The target is the carrier domain of the hybrid PKS-NRPS synthetase lepA from Aspergillus flavus.

Target sequence: EGTDVLLRCFAAKLEAMLSLATNSVNVNMPLLDIGVDSLLAVEIRQWFLTKLYVDIPVLKVLSGDTVVEICAEAIQKF

Starting antibody Fv, numbered sequentially along each chain: VH: DVQLQQSGAELVRPGASVKLSCKASGYTGDELNIHWVKQTPVHGLEWIGAINVEDGVTAYSQKFKGKATKTADKSSSTAYMELRSLTSEDSAVYYCTILDLKYFSFPYWGQGTLVTVSS VL: DIVMTQSPKSMSMSVGERVTLSCKASENVLYLLSWYQQKPEQSPKLLIYGISNRYTGVPDRFTGSGSATDFTLTLSSVQAEDLADYYCGQGLSLPFTFGAGTKLELK

Co-folded model of the target and the binder:
Amino acid sequence: EGTDVLLRCFAAKLEAMLSLATNSVNVNMPLLDIGVDSLLAVEIRQWFLTKLYVDIPVLKVLSGDTVVEICAEAIQKF
Amino acid sequence: DVQLQQSGAELVRPGASVKLSCKASGYTGDELNIHWVKQTPVHGLEWIGAINVEDGVTAYSQKFKGKATKTADKSSSTAYMELRSLTSEDSAVYYCTILDLKYFSFPYWGQGTLVTVSS
Amino acid sequence: DIVMTQSPKSMSMSVGERVTLSCKASENVLYLLSWYQQKPEQSPKLLIYGISNRYTGVPDRFTGSGSATDFTLTLSSVQAEDLADYYCGQGLSLPFTFGAGTKLELK
Repeated sequence: EGTDVLLRCFAAKLEAMLSLATNSVNVNMPLLDIGVDSLLAVEIRQWFLTKLYVDIPVLKVLSGDTVVEICAEAIQKF
Repeated sequence: DVQLQQSGAELVRPGASVKLSCKASGYTGDELNIHWVKQTPVHGLEWIGAINVEDGVTAYSQKFKGKATKTADKSSSTAYMELRSLTSEDSAVYYCTILDLKYFSFPYWGQGTLVTVSS
Repeated sequence: DIVMTQSPKSMSMSVGERVTLSCKASENVLYLLSWYQQKPEQSPKLLIYGISNRYTGVPDRFTGSGSATDFTLTLSSVQAEDLADYYCGQGLSLPFTFGAGTKLELK
């Protein structure tokens, strides 16, 4: 819903960090299955802090949540 | 000085449950995430999962989903792990530890809790 | 899961000998490789993080090296207090994984 812009932006960020093709990220797939690891989780946390001023802690990024679920968390904290 | 104090040894029967505790003190880092590691002679050190003591967010190894449930009490900086439906394969030493993101490694460990499952 | 393979499984040495332990990862773990020491009936203790950085209080005789998938822990002159099991572990991908360990024994 109000998350469409954030979803596209975050998916694009993931595509860039992981060197994936444009529009290739499945937003309903867990971040871990997309390929996110502990190092990328730190970078993702910093991305949310600098772009949206919200803190998505590293363990939350690594919790098994999907792109959609992480974006919902970010919106709730915005 | 960081200390992790774990609960005492457990001798339990198959099918029972046990709840282990880990109290942290002295940690001043950005996030207090308590991680749990199982140690057996056969499998060595195995990461079970973690819990953020402040908000209760968890991460699990797929192998231990359904076996281990993690909770926390933020007022006392204590993490708990309940192991259910115990079998002899759950006999192990269980450590709590902290992942320090400065090092991406585990610099602080509790003393370990021995769980023995016997009939 | 990333498999961490350590060799040898055990070794016997005399005080003062130079010892080299191997750890190989099934996938690139970047620089997120650590070494732990565990003495009998004690908890693991962090020795080396980030491949080659000694943790606080770790003697200079411990040196970590390697890259990507092949890593080495070297003791330049083994002391009696170094009798322990040594584990490598990766902090990059979940689940975090450890090698099966190398046991150092005194002759």

Nothing here has been assayed: every structure and every effect on binding is a model's prediction.

## Trial 1

The substitutions are N to P at heavy position 33, F to L at heavy 104 and F to Y at light 96. Heavy N33 rests on target L59, heavy F104 covers target S38, L39 and V42, and light F96 grazes S38.

The combination scores below the starting design, which remains the current lead. The antibody docks differently: heavy P33 meets target F78, heavy L104 meets V5, L6 and K51, and light Y96 hydrogen-bonds to the K51 backbone. This shift obscures each substitution's effect at the original site.

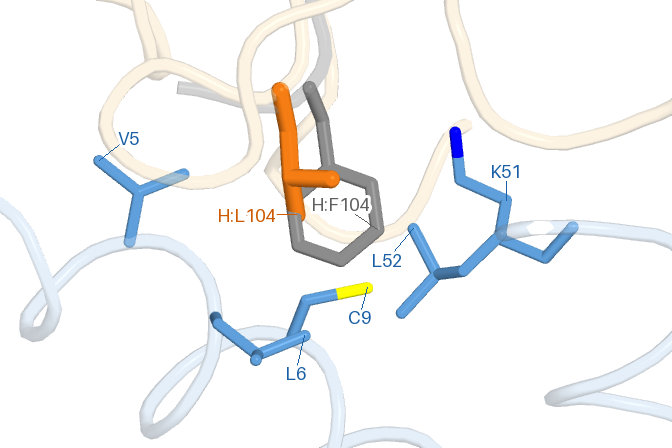
F to L at heavy 104 near target V5, L6 and K51, with the old binder overlaid on the new pose (old side chain gray, new orange, target blue). Dashes in these pictures mark polar contacts in a single prediction; the description keeps to bonds found in a majority of the models.

## Trial 2

Heavy position 57 goes from V to T, light 31 from Y to P and light 92 from L to S. Heavy V57 lies against target L59 and K60, and light Y31 against L39. Light L92 touches target D37 while its backbone hydrogen-bonds to S38.

The set is predicted to be severely damaging, and no reliable pose emerges. Each replacement gives up nonpolar surface, a likely cost beside the target's leucines.

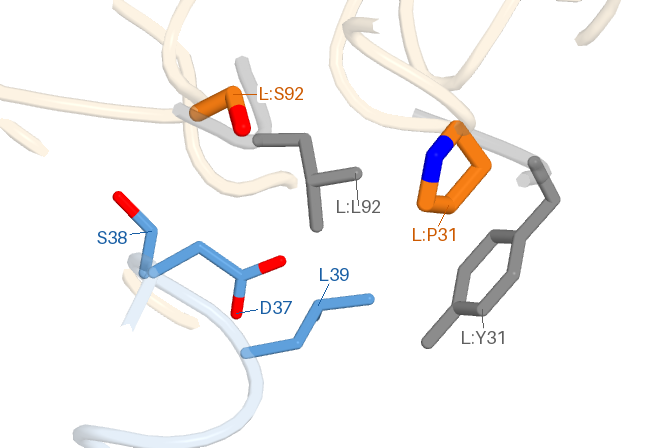
L to S at light 92 and Y to P at light 31, with target D37, S38 and L39.

## Trial 3

This trial changes D to T at heavy position 30, V to G at heavy 57 and L to F at light 32. Heavy D30 forms a salt bridge with target R45, heavy V57 contacts L59 and K60, and light L32 brushes S38 and L39.

The variant scores far below the current lead and cannot be placed confidently. Threonine cannot pair charges with arginine, and glycine has no side chain to pack; either loss may contribute.

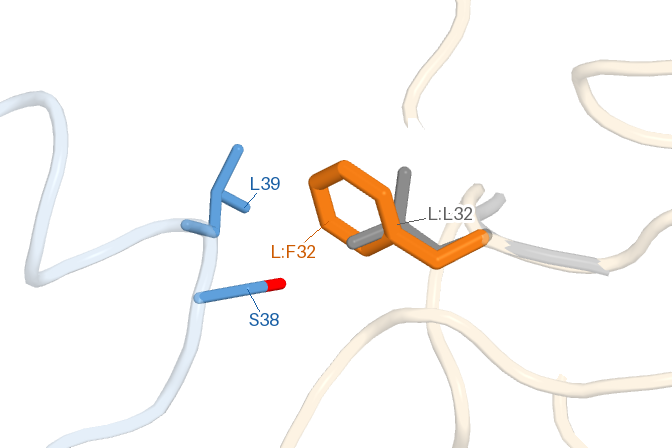
L to F at light 32, overlaid on the earlier pose beside target S38 and L39.

## Trial 4

The heavy chain takes D to T at position 30, N to E at 33 and V to D at 57, and the light chain Y to P at 31. The original residues touch, respectively, target R45, L59, L59 with K60, and L39.

Together they are predicted to be highly damaging, leaving the docking uncertain. In the original pose, two carboxylates would flank the nonpolar L59, where shedding their water is probably costly.

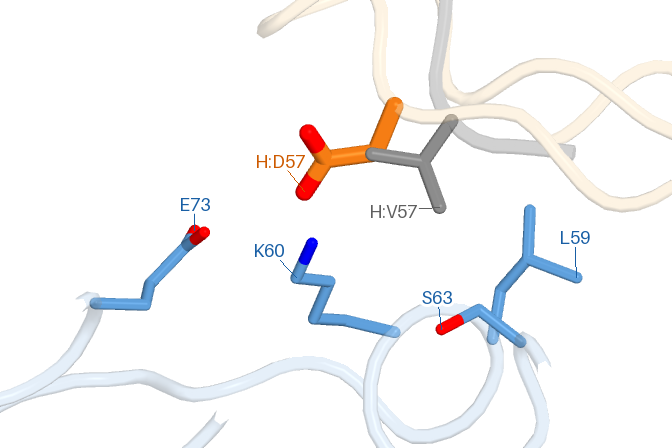
V to D at heavy 57, with target L59, K60, S63 and E73.

## Trial 5

F to S at heavy position 104 accompanies L to F at light 32 and 92. Heavy F104 spans target S38, L39 and V42, light L32 skims the first two, and light L92 engages D37 and S38.

This design scores far below the current lead, without a dependable pose. Serine may leave the hydrophobic patch uncovered, while the added rings may crowd its edge.

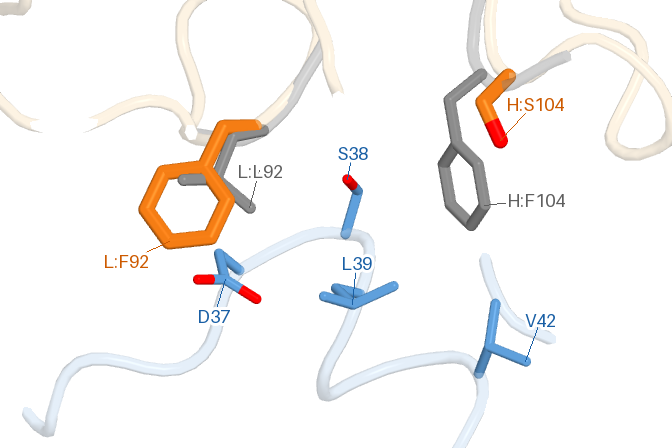
L to F at light 92 and F to S at heavy 104, overlaid on the earlier pose with target D37, S38, L39 and V42.

## Trial 6

The substitutions are E to K at heavy position 31, V to W at heavy 57 and L to I at light 30. Heavy E31 pairs with target R45, touches P57 and hydrogen-bonds to the V58 backbone. Heavy V57 meets target L59 and K60; light L30 just reaches L39.

The predicted effect is strongly damaging, and no arrangement is convincing. Lysine would face the like charge of R45, and tryptophan may overfill a space that suits valine.

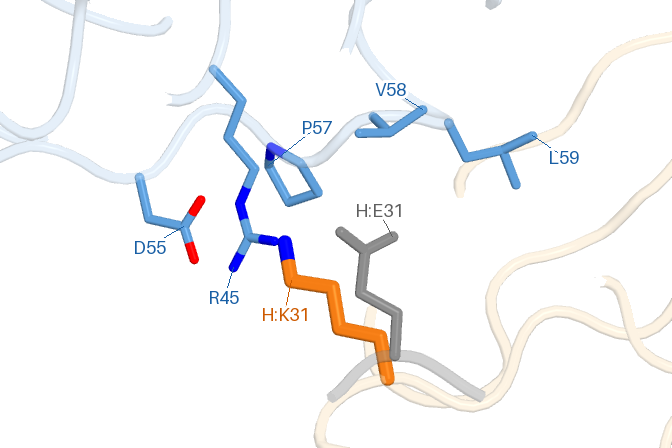
E to K at heavy 31, overlaid on the earlier pose with target R45, P57 and V58.

## Trial 7

Heavy position 50 changes from A to L, light 92 from L to M and light 94 from L to S. Heavy A50 abuts target L59, light L92 adjoins D37 and S38, and light L94 leans on L62.

The result scores far below the current lead, with its placement unresolved. Leucine may be too large beside L59, and serine is a poor partner for L62.

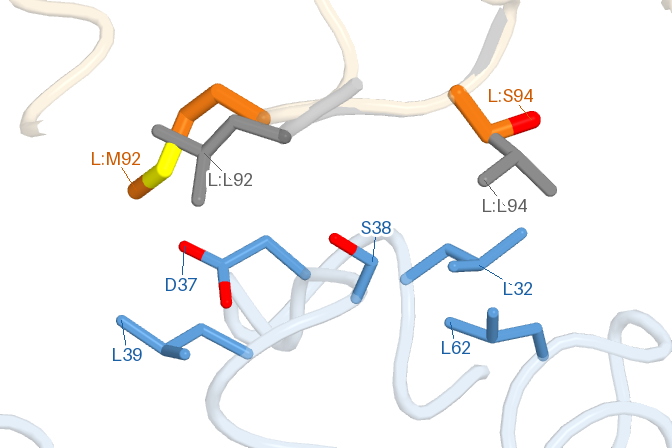
L to M at light 92 and L to S at light 94, overlaid on the earlier pose with target D37, S38 and L62.

## Trial 8

Light CDR3 receives G to Y at position 91, L to N at 92 and L to Q at 94. The backbones of light G91 and L92 hydrogen-bond to target S38, while their loop's leucines touch D37 and L62.

The rewritten loop is predicted to be very damaging and yields no trustworthy complex. A ring in place of glycine could disturb the backbone's close approach to S38.

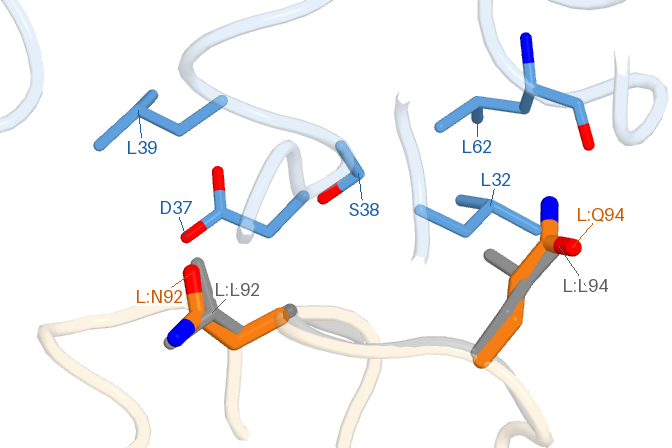
L to N at light 92 and L to Q at light 94, overlaid on the earlier pose with target D37, S38 and L62.

## Trial 9

This trial makes I to G at heavy position 51, Y to S at light 31 and L to Y at light 32. Light Y31 packs against target L39; heavy I51 only grazes L59, and light L32 grazes S38 and L39.

The variant scores far below the current lead, and its pose is uncertain. Losing the ring against L39 is one plausible cause, and glycine may also loosen heavy CDR2.

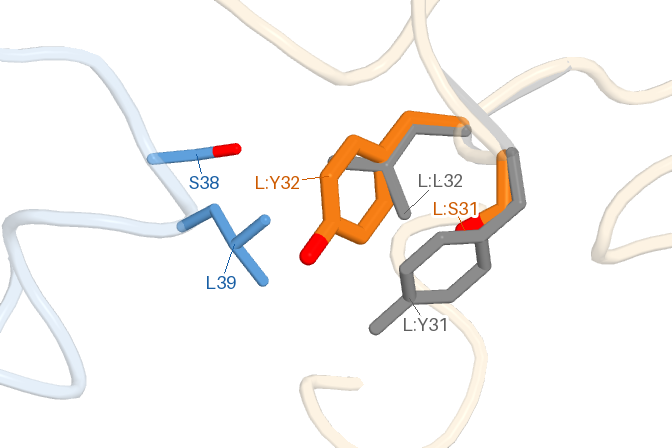
L to Y at light 32 and Y to S at light 31, overlaid on the earlier pose with target S38 and L39.

## Trial 10

Heavy position 104 goes from F to L, heavy 105 from S to A and light 30 from L to K. Heavy F104 covers target S38, L39 and V42, heavy S105 has no stable contact, and light L30 brushes L39.

The trio is predicted to be strongly advantageous and becomes the current lead. Light K30 forms a salt bridge with target D37. Heavy L104 keeps S38 and L39, heavy A105 still lacks a stable contact, and heavy E31 gains packing against target V58. The charge pair is an appealing explanation, though it is not isolated. Leucine at heavy 104 also appears in trial 1, so its value may depend on the accompanying substitutions.

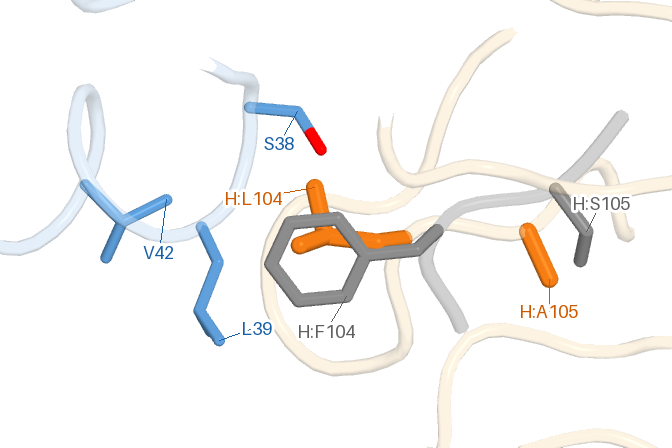
F to L at heavy 104 and S to A at heavy 105, with target S38, L39 and V42.

## Trial 11

The new lead receives N to V at heavy position 33, L to F at heavy 101 and L to K at light 92. The outgoing residues touch, respectively, target L59, V58, and D37 with S38.

The design scores far below the current lead. Light K92 adds a salt bridge to D37 and keeps the S38 bonds, and heavy F101 retains V58. However, heavy V33 scarcely reaches L59, heavy E31 loses its packing on V58, and heavy L104 leaves S38 and L39. The extra charge pair apparently cannot repay the lost packing.

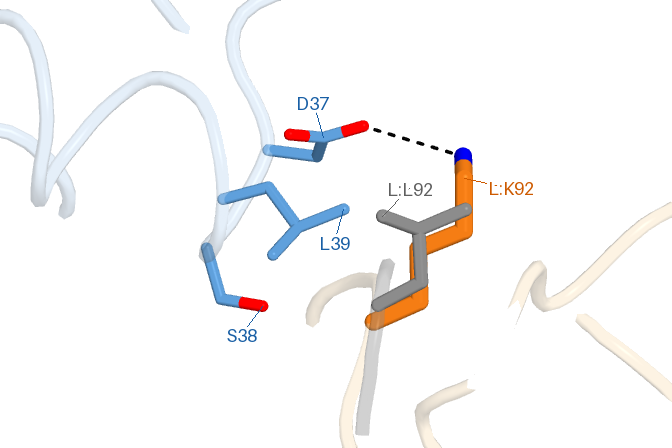
L to K at light 92, with target D37, S38 and L39.

## Trial 12

The heavy chain takes D to E at position 55, L to N at 101 and L to I at 104, and the light chain F to L at 96. Heavy D55 grazes target P57, heavy L101 contacts V58, heavy L104 covers S38 and L39, and light F96 touches S38.

This variant scores above the current lead and replaces it. Heavy E55 packs against target P57 and forms a salt bridge with K77, despite the nearby negative E73. Heavy N101 meets target V42, heavy I104 spans S38, L39 and V42, and light L96 has no lasting contact. Heavy N52 takes up P57 as heavy E31 releases it, heavy D30 adds a backbone hydrogen bond to R45, and heavy N33 loosens from L59. Glutamate's longer reach and the fuller coverage of V42 may both help.

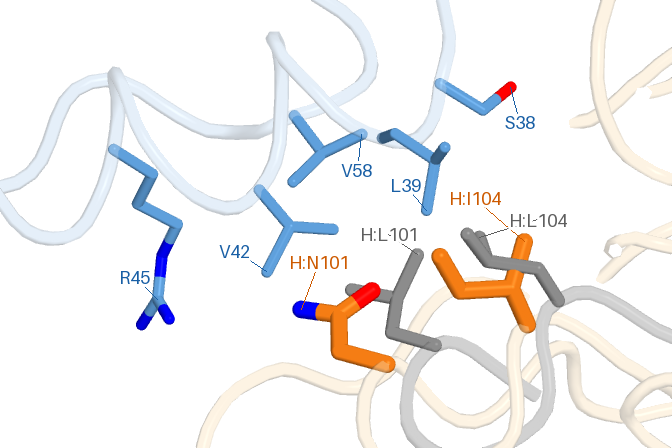
L to I at heavy 104 and L to N at heavy 101, with target S38, L39, V42 and V58.

## Trial 13

The substitutions are I to N at heavy position 51, E to G at heavy 55, Y to R at light 31 and L to M at light 92. Heavy I51 skims target L59, and heavy E55 engages P57 and K77. Both light residues touch target L39, with L92 also holding D37 and S38.

They are predicted to be severely damaging. Heavy G55 and light R31 make no stable contacts, and light M92 keeps D37 and S38 but loses L39. Heavy N51 still skims L59, which heavy A59 now contacts. Losing the K77 bridge and packing around L39 probably outweighs that gain.

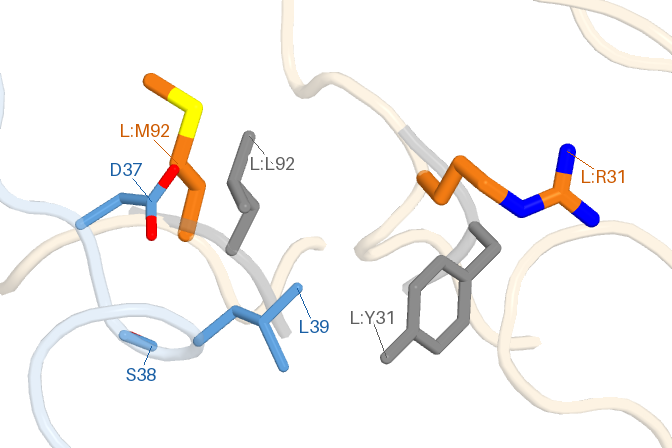
L to M at light 92 and Y to R at light 31, with target D37, S38 and L39.

## Trial 14

Heavy position 50 changes from A to G, heavy 51 from I to R and light 92 from L to Q. Heavy A50 sits against target L59, which heavy I51 only brushes; light L92 contacts D37, S38 and L39.

The combination scores far below the current lead. Light Q92 hydrogen-bonds to D37 and retains the S38 bonds but gives up L39. Heavy G50 and R51 hardly reach L59, and heavy E31 slips from V58. A polar gain again seems insufficient to offset thinner packing.

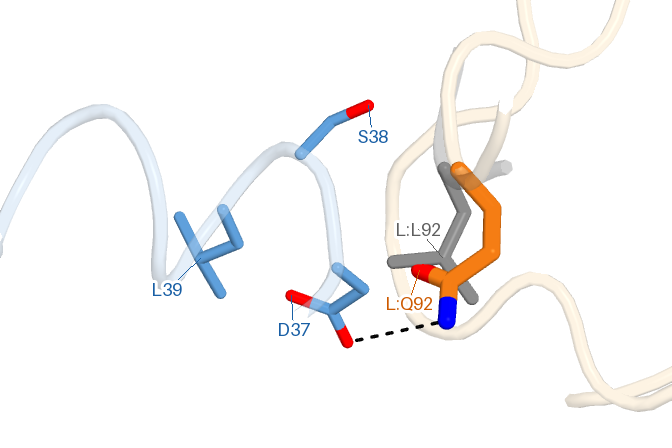
L to Q at light 92, with target D37, S38 and L39.

## Trial 15

This trial combines I to W at heavy position 51, I to T at heavy 104, K to A at light 30 and Y to S at light 31. Heavy I51 grazes target L59. The other three touch target L39, with heavy I104 also covering S38 and V42, and light K30 pairing with D37.

The prediction is highly damaging, with no credible pose. Shrinking three neighbors of L39 while removing a salt bridge likely undermines this side of the interface.

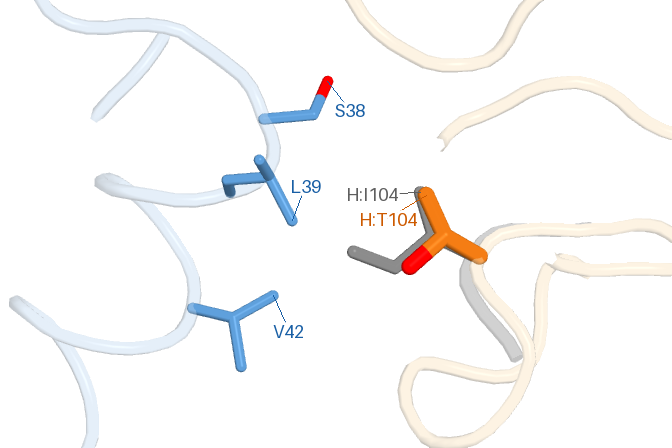
I to T at heavy 104, overlaid on the earlier pose with target S38, L39 and V42.

## Trial 16

E to D at heavy position 31 joins N to V at heavy 101 and L to Y at light 94. Heavy E31 pairs with target R45 and touches V58, heavy N101 meets V42, and light L94 meets L62.

The variant scores far below the current lead. Heavy D31 only grazes R45, P57 and V58, heavy V101 trades V42 for V58, and heavy I104 loses L39, although light Y94 reaches both L59 and L62. Aspartate keeps the charge but seems too short for the salt bridge.

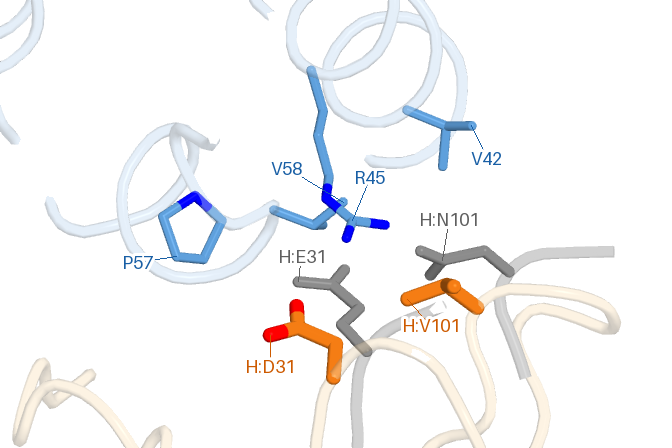
E to D at heavy 31 and N to V at heavy 101, with target V42, R45, P57 and V58.

## Trial 17

The substitutions are N to G at heavy position 33, I to G at heavy 104 and L to G at light 92. Heavy N33 brushes target L59, heavy I104 covers S38, L39 and V42, and light L92 holds D37, S38 and L39.

The glycines are predicted to be severely damaging, and no pose is well supported. They remove packing surface and probably make the loops more flexible.

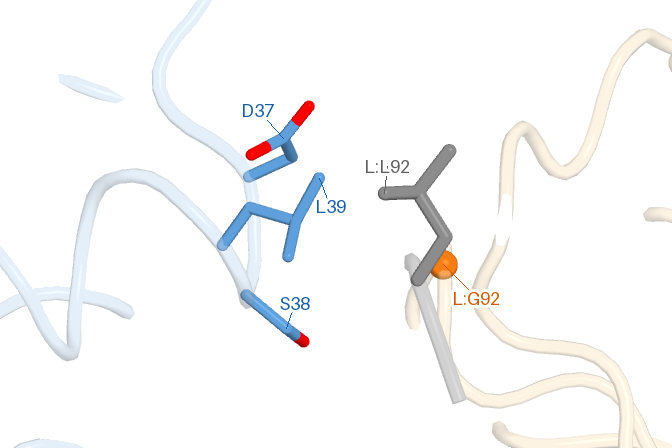
L to G at light 92, overlaid on the earlier pose with target D37, S38 and L39.

## What the target favors

The best design is that of trial 12, which scores far above the start and has a confidently predicted interface. It carries heavy E55, N101, I104 and A105 and light K30 and L96.

Final sequence: VH: DVQLQQSGAELVRPGASVKLSCKASGYTGDELNIHWVKQTPVHGLEWIGAINVEEGVTAYSQKFKGKATKTADKSSSTAYMELRSLTSEDSAVYYCTILDNKYIAFPYWGQGTLVTVSS VL: DIVMTQSPKSMSMSVGERVTLSCKASENVKYLLSWYQQKPEQSPKLLIYGISNRYTGVPDRFTGSGSATDFTLTLSSVQAEDLADYYCGQGLSLPLTFGAGTKLELK

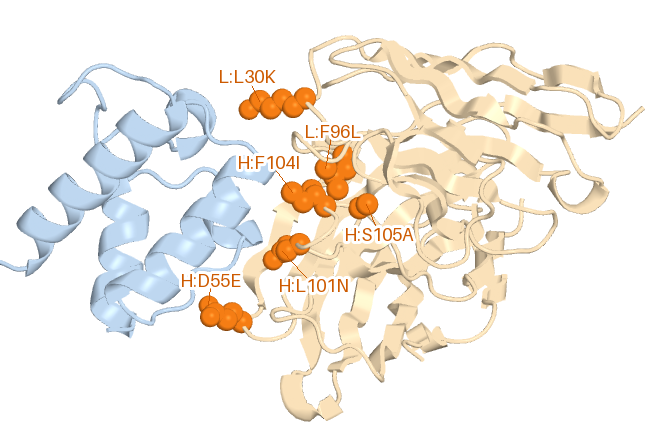
The whole final complex, target pale blue and binder pale orange, with side chains that differ from the start as orange spheres.

Because substitutions always come in groups, preferences at single positions are inferences. The predictions favor nonpolar cover for target L39 from heavy I104 and light Y31, L32 and L92, with heavy I104 and N101 meeting V42. Compact heavy A50 and V57 suit target L59, and light L94 suits L62. The backbones of light G91 and L92 hold target S38.

Around this packing, the predictions favor complementary charges with enough reach: heavy D30 and E31 for target R45, heavy E55 for K77, and light K30 for D37. They disfavor designs that shorten or reverse the acid at heavy 31, put serine, threonine or glycine at heavy 104, replace light Y31, L92 or heavy V57, or buy an extra polar contact at the expense of packing around target L39 and L59.